Substitutions in a nanobody designed against a putative quinol monooxygenase

The starting design is a 113-residue nanobody (VHH), modelled against the helices and a neighbouring strand of a putative quinol monooxygenase from Rheinheimera. Residues are numbered sequentially along each chain, not by an antibody scheme. All structures and binding outcomes here are computational estimates, and none has been measured.

Target sequence: MLTLVAEIVAEPGVAKQLKPLLEQLVGLTRKEYGCISYELYQESETHFLMFEEWLDQAALDKHMASVHFAEFNAAATQSNLLQQVKIRYLSRLN

Starting nanobody sequence: DVQLQASGGGSVQAGGSLRLSCVASQNINAYFPVGWYRQVPGSQRERVALIVGGTTSYAGSVEGRFTISRDNAKNSIYLQMNNLKPEDSAVYYCRADFFEIYWGQGTQVTVSS

Structure prediction before any mutation:
């Protein structure tokens, strides 16, 4: 099982535009085979976190190659909504 | 885990040309958005050029003068800058949007009157 947190930082003043795109991504991603968890959190006005659990690396690779991930990435980038995205991989201890 | 290395900056007189290059440490897929940004000290980083899904777009201030391109076989992104103006002086950063957002370290462009 692969566990990660995506740290997602919106550009100033555009978090309201980014949030519905993230919510759409959540809905589509949860339907993927091998998506165990896909949970969106908001830490501050501009800072979001996506907690993700995937069956294995192959499931995550399919997600990154999916049409809905590509469409999210294109829409968010076209509208200049994303300042930063960083991935932190976690090892589960229990 | 992708590193971007930007180069090609330098000093040039107004009206001159420069070509910026950005090499990725691993394969950058043709579908990944790629762009060039610039920053003047004390200002926010601004986007000057973008490729998304084969479509290019530019900031109004550089349109007609700058051309973004990519060479997927060389994992490279380019910015051709023609008819440079003093206002174009900045640090230029390449960016690739994949699973993470990857930034180059920047390359200084200085345009003299």
């Amino acid at each position: 099982m692969l566990t990660l947190v995506a740290e997602i930082v919106a550009e100033p003043g555009v978090a309201k535009q980014l949030k519905p795109l993230l919510e759409q991504l959540v809905g589509l991603t949860r339907k993927e085979y091998g998506c165990i968890s896909y949970e969106l959190y908001q830490e501050s006005e501009t800072h979001f976190l996506m907690f993700e659990e995937w069956l294995d690396q192959a499931a995550l690779d399919k997600h990154m190659a999916s049409v809905h991930f590509a469409e999210f990435n294109a829409a968010a980038t076209q509208s200049n909504l994303l300042q930063q995205v960083k991935i932190r991989y976690l090892s589960r201890l229990n | 885990d992708v590193q971007l290395q930007a180069s090609g900056g330098g000093s040039v007189q107004a009206g001159g040309s420069l070509r910026l290059s950005c090499v990725a440490s691993q394969n950058i897929n043709a579908y990944f958005p790629v762009g060039w940004y610039r920053q003047v000290p004390g200002s926010q980083r601004e986007r000057v050029a973008l490729i998304v899904g084969g479509t290019t777009s530019y900031a109004g201030s550089v349109e007609g003068r700058f051309t973004i391109s990519r060479d997927n076989a060389k994992n490279s992104i380019y910015l051709q800058m023609n008819n440079l103006k003093p206002e174009d002086s900045a640090v230029y950063y390449c960016r690739a949007d994949f699973f993470e957002i990857y930034w180059g370290q920047g390359t200084q462009v200085t345009v003299s009157s």

The binder's CDR3 runs alongside the target strand from Gln83 to Ile87, with binder Ile101 pairing backbone to backbone with Val85 and packing against Leu82, Gln84 and Val85. Binder Phe99, Glu100 and Arg95 also meet this strand or the residues around it. The target helix bearing Asn73, Ala74, Thr77 and Gln78 faces binder Pro33, Arg47, Leu50, Val52 and Asp97. Each step makes one substitution in the incumbent, the best design so far, and is judged against it.

Carrying valine in place of Phe99, the binder is predicted to bind worse than the starting design. This CDR3 phenylalanine fills a hydrophobic pocket formed by target Leu4, Leu60, Met64, Phe69 and Ile87. Valine touches only Met64 and Ile87, so it is probably too short to fill the space.

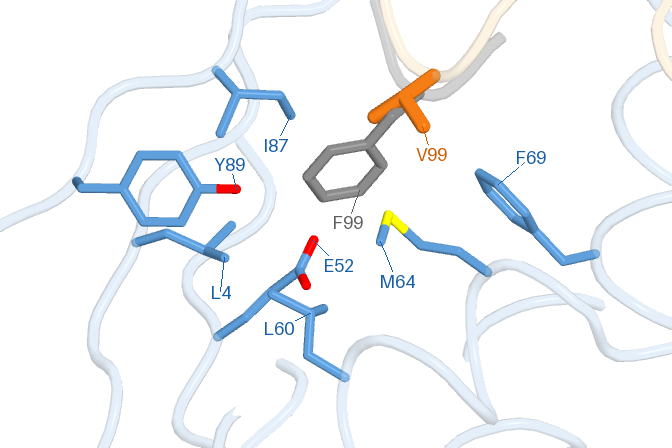
Valine in place of Phe99 near target Leu4, Leu60, Met64, Phe69 and Ile87, with the old side chain gray, the new one orange and target residues blue. Only one of the repeated predictions is pictured each time, with dashes for its possible hydrogen bonds; a bond that most other predictions lack is treated as absent in the text.

The next step models leucine in place of Val52, in CDR2, and it appears to enhance predicted binding. Valine rests on target Ala74 alone, whereas leucine also reaches Gln78. The extra carbon plausibly lets a nonpolar side chain cover the next turn of the helix. This variant becomes the incumbent.

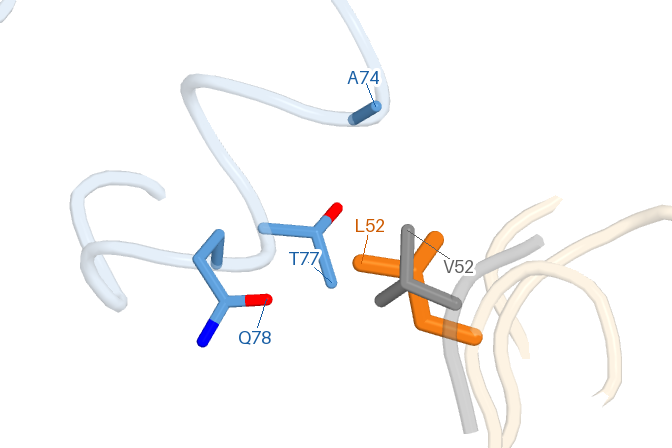
Leucine in place of Val52, beside target Ala74, Thr77 and Gln78.

The computed outcome for methionine in place of Asp97, in CDR3, is a loss against the incumbent. Aspartate hydrogen-bonds to target Thr77, while methionine gives up that bond and lies against Asn73 and Leu82. The new packing seems not to compensate for removing a short, charged side chain.

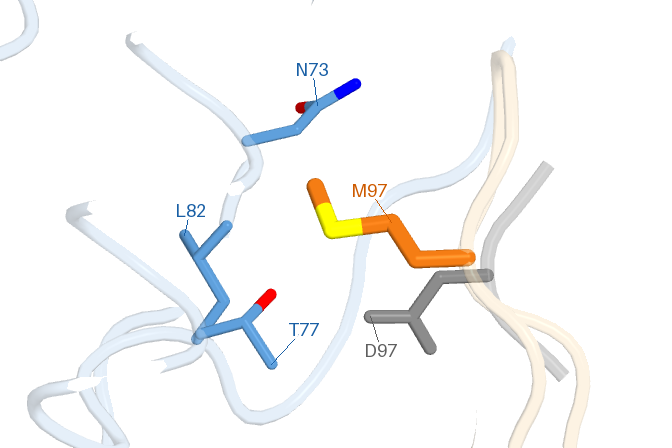
Methionine in place of Asp97, with target Asn73, Thr77 and Leu82.

Modelled in complex with the target, the variant with asparagine in place of Gly53 is seemingly a stronger binder. The CDR2 glycine has no consistent contact, and asparagine only grazes target Ala74. So small a contact hardly explains the gain, though replacing glycine may make the loop less flexible. Asn53 joins Leu52 in the incumbent.

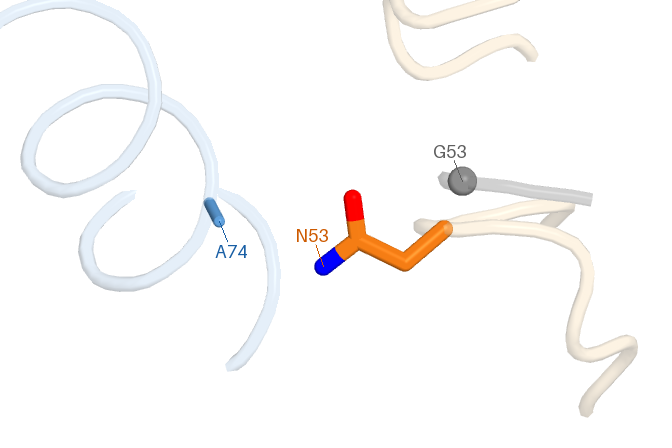
Asparagine in place of Gly53, near target Ala74.

Leucine in place of Phe99 weakens predicted affinity. In this incumbent the ring contacts target Leu4, Leu60, Met64 and Ile87, and leucine, like valine, retains only Met64 and Ile87. Hydrophobicity alone is evidently insufficient, and the pocket seems to need the reach and breadth of the ring.

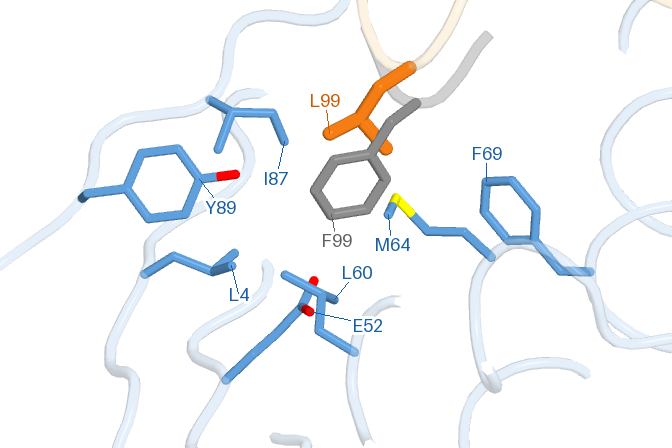
Leucine in place of Phe99, among target Leu4, Leu60, Met64, Phe69 and Ile87.

As a variant of the incumbent, the design with glutamine in place of Asp97 is expected to be a weaker binder. Glutamine keeps a hydrogen bond to target Thr77 and adds one to Asn73. Elsewhere, binder Tyr37 bonds to target Asn80 and binder Gln44 meets target Pro12. These added contacts do not account for a loss. Glutamine and methionine are both longer than aspartate and uncharged, so either length or charge could be responsible.

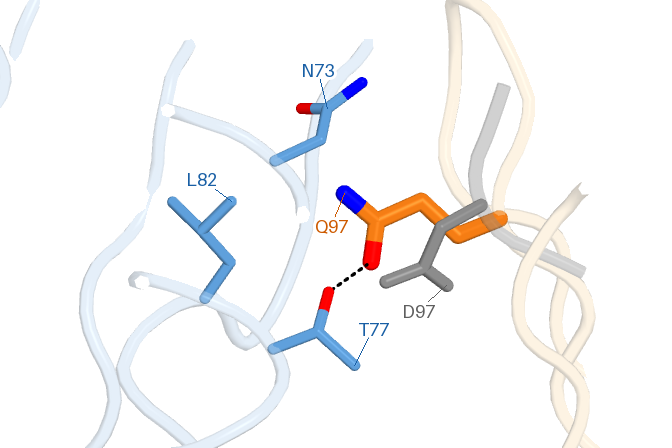
Glutamine in place of Asp97, with target Asn73, Thr77 and Leu82.

With tyrosine in place of Glu100, the binder is predicted to bind far worse. This CDR3 glutamate lies along target Val85, Lys86 and Ile87 and hydrogen-bonds to the Ile87 backbone. The tyrosine variant cannot be placed on the target with confidence, so its contacts cannot be read. The bulky ring and the missing negative charge are both possible causes.

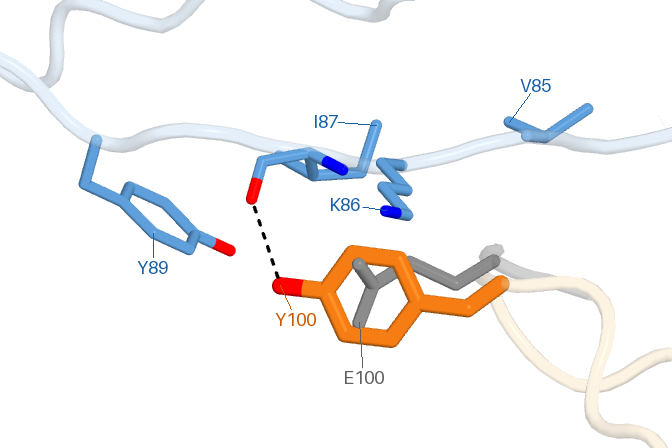
Tyrosine in place of Glu100, with target Val85, Lys86, Ile87 and Tyr89.

Leucine in place of Glu100 appears to impair modelled binding severely. Again no reliable arrangement of the complex emerges. Leucine is much closer to glutamate in size, which suggests that bulk is not the main problem. Its side chain can neither accept a hydrogen bond nor complement the positive charge of target Lys86.

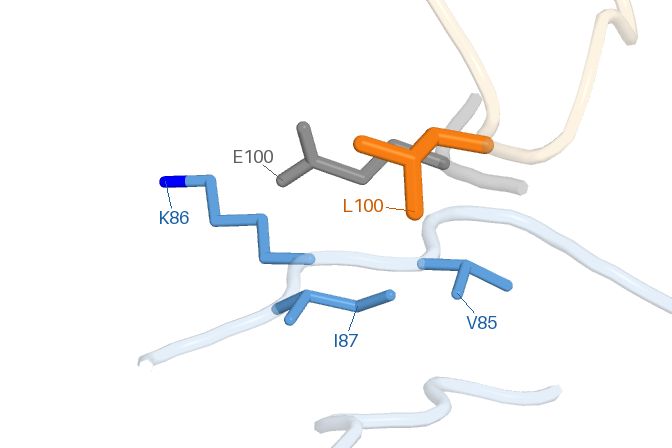
Leucine in place of Glu100, with target Val85, Lys86 and Ile87.

For alanine in place of Pro33, in CDR1, the computed outcome is a gain. Proline presses against target Thr77, which alanine merely brushes, but contacts appear elsewhere: binder Phe32 with target Asn73, binder Leu52 with target Thr77, and binder Phe99 once more with target Phe69. A smaller, less constrained residue may let the surrounding loops settle closer to the helix. The incumbent now carries Ala33, Leu52 and Asn53.

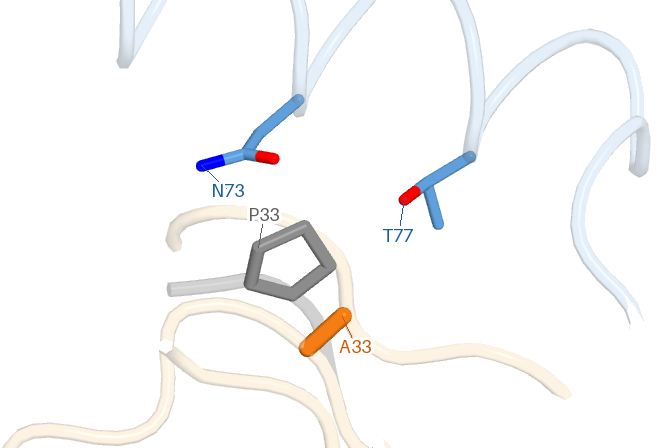
Alanine in place of Pro33, near target Asn73 and Thr77.

The variant with lysine in place of Glu100 is a much weaker binder in the model. Where glutamate follows the target strand and bonds to the Ile87 backbone, lysine yields no dependable complex. It removes the carboxylate and would put a positive charge near target Lys86, a likely source of repulsion.

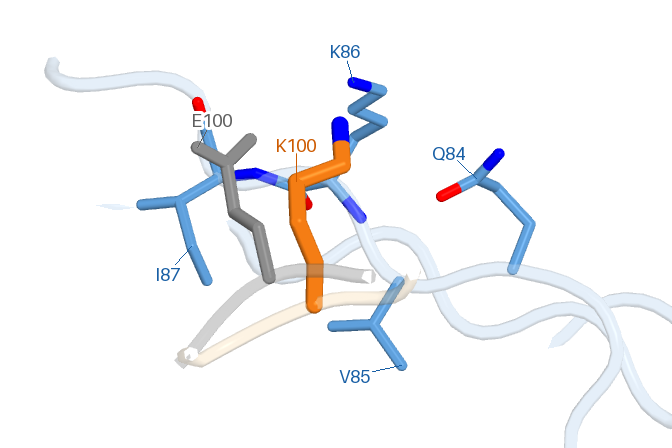
Lysine in place of Glu100, laid onto the earlier design's pose, with target Gln84, Val85, Lys86 and Ile87.

Methionine in place of Tyr102, in CDR3, leaves predicted affinity about as it is. Tyrosine makes only glancing contact with target Lys86, and methionine makes no lasting contact. Binder Glu100 also loses its packing on target Val85, without evident cost. Position 102 appears peripheral, and the incumbent keeps tyrosine.

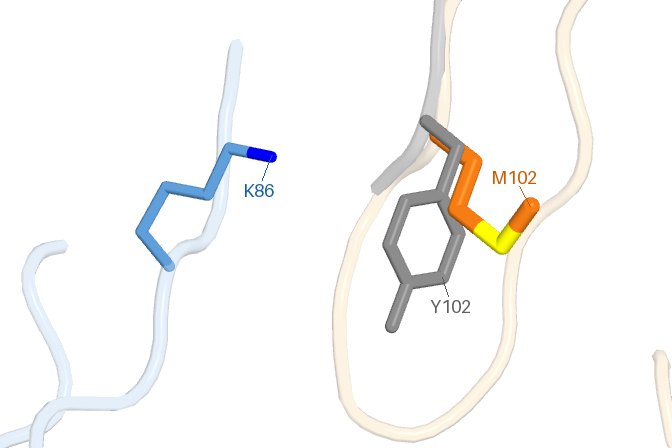
Methionine in place of Tyr102, near target Lys86.

Leucine in place of Glu100, now tried in the incumbent containing Ala33, is expected to give a far weaker binder. This time the contacts can be read: leucine packs on target Val85, Lys86 and Ile87 as glutamate does, but lacks the hydrogen bond to the Ile87 backbone. Binder Phe99 loses target Leu4 and Leu60, and binder Leu52 loses target Ala74, although binder Asp97 regains a bond to target Thr77 that the incumbent lacks. The polar interaction at position 100 may therefore help keep the adjacent ring seated in its pocket.

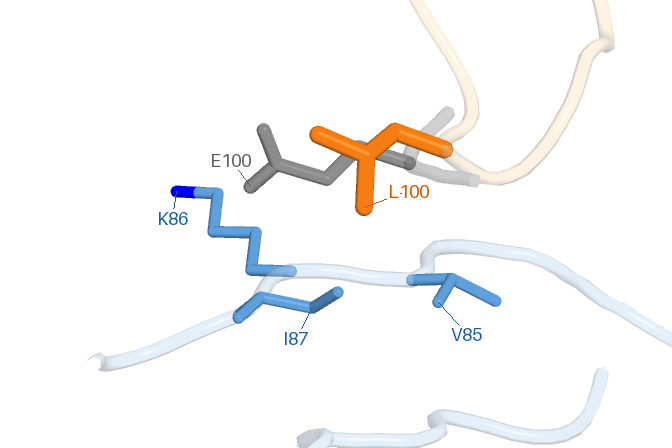
Leucine in place of Glu100 in the Ala33 background, with target Val85, Lys86 and Ile87.

Carrying lysine in place of Thr55, the binder is predicted to bind much like the incumbent. Neither side chain at this CDR2 position maintains contact with the target, which probably explains why the added length and charge are tolerated. Threonine is retained.

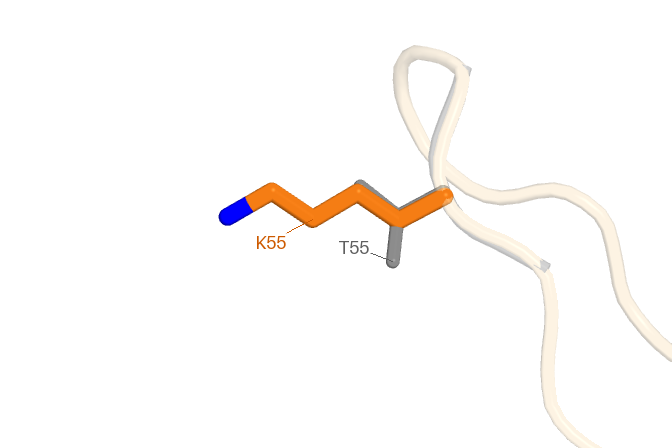
Lysine in place of Thr55, with no target residue close enough to be drawn.

The following step models asparagine in place of Arg95, in CDR3, and computed binding falls sharply. Arginine hydrogen-bonds to the backbone of target Leu82, in the loop leading into the strand. The variant has no trustworthy placement on the target. Asparagine can donate hydrogen bonds, but it is uncharged and probably too short to reach that backbone.

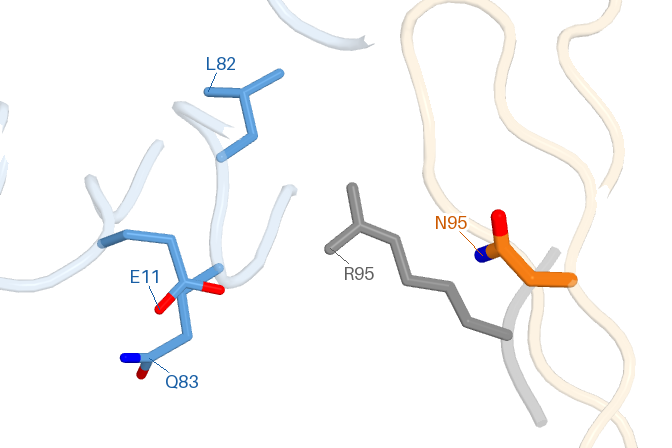
Asparagine in place of Arg95, with target Glu11, Leu82 and Gln83.

The predicted outcome for aspartate in place of Glu100 is essentially no change. Aspartate no longer packs on target Val85 or Lys86, yet it keeps both the contact with Ile87 and the hydrogen bond to its backbone. Leucine does the converse, preserving the packing without the bond, and fares far worse. The comparison suggests that the carboxylate matters more than the surface covered. Glutamate stays in the incumbent.

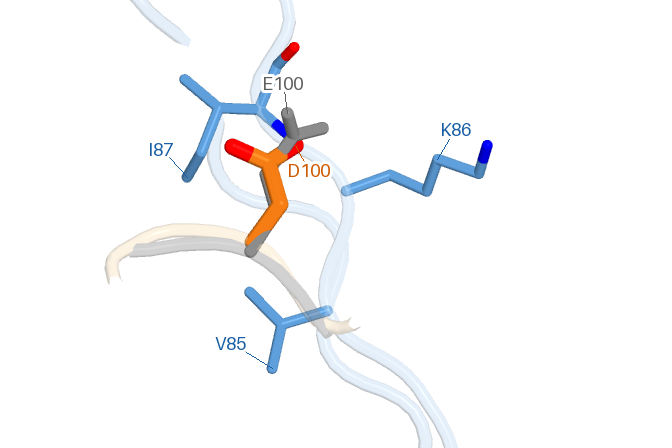
Aspartate in place of Glu100, with target Val85, Lys86 and Ile87.

In the modelled complex, the variant with glutamate in place of Leu52 is seemingly a far weaker binder. Leucine spans target Ala74, Thr77 and Gln78, whereas glutamate touches only Thr77. Binder Arg47 also trades its hydrogen bond to the target's Gln78 backbone for one to Asn80. A carboxylate is costly to strip of water, and this helix face apparently offers it no compensating partner.

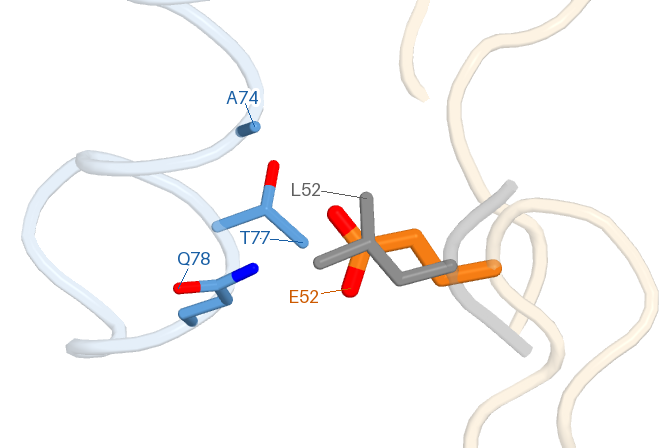
Glutamate in place of Leu52, beside target Ala74, Thr77 and Gln78.

Isoleucine in place of Arg95 greatly weakens predicted affinity. Its side chain cannot reproduce arginine's hydrogen bond to the backbone of target Leu82, and the way the variant would sit remains uncertain. Since a shorter polar residue and a nonpolar one both fare badly, the position seems to call for a long, positively charged donor.

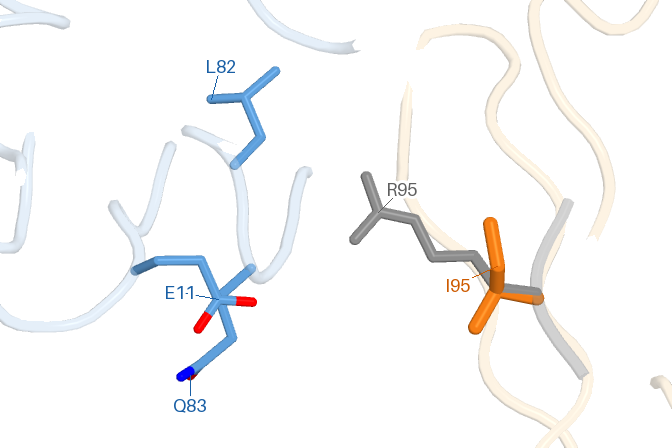
Isoleucine in place of Arg95, laid onto the earlier design's pose, with target Glu11, Leu82 and Gln83.

The best design overall has alanine in place of Pro33, leucine in place of Val52 and asparagine in place of Gly53. It is predicted to bind far better than the starting design, and its interface is modelled with confidence.

Final nanobody sequence: DVQLQASGGGSVQAGGSLRLSCVASQNINAYFAVGWYRQVPGSQRERVALILNGTTSYAGSVEGRFTISRDNAKNSIYLQMNNLKPEDSAVYYCRADFFEIYWGQGTQVTVSS

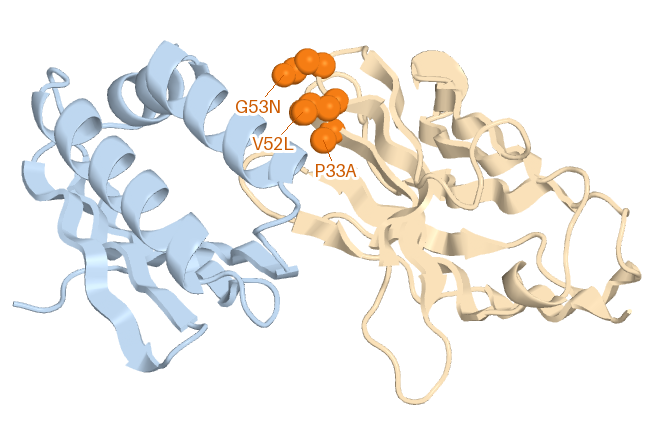
The whole final complex, with the target pale blue, the binder pale orange and the side chains that differ from the start shown as orange spheres.

For this target, the predictions favor a CDR3 that lies along the strand and is held by both packing and backbone hydrogen bonds. Binder position 99 suits a large aromatic side chain, filling the pocket of target Leu4, Leu60, Met64, Phe69 and Ile87. Position 100 suits either glutamate or aspartate, bonding to the target's Ile87 backbone, and position 95 suits arginine, reaching the target's Leu82 backbone. Binder Ile101 pairs with target Val85, and in the framework Trp103 bonds to the backbone of target Gln83 and Arg47 to that of target Thr77 and Gln78, though these positions are not varied.

Against the helix, the predictions favor leucine at binder position 52 to cover target Ala74, Thr77 and Gln78, alanine over proline at 33, asparagine over glycine at 53, and aspartate over longer, neutral residues at 97. Positions 55 and 102 tolerate the substitutions tried. The changes to avoid, by these models, are a smaller aliphatic residue at 99, a non-acidic residue at 100, a short uncharged residue at 95 and a negative charge at 52.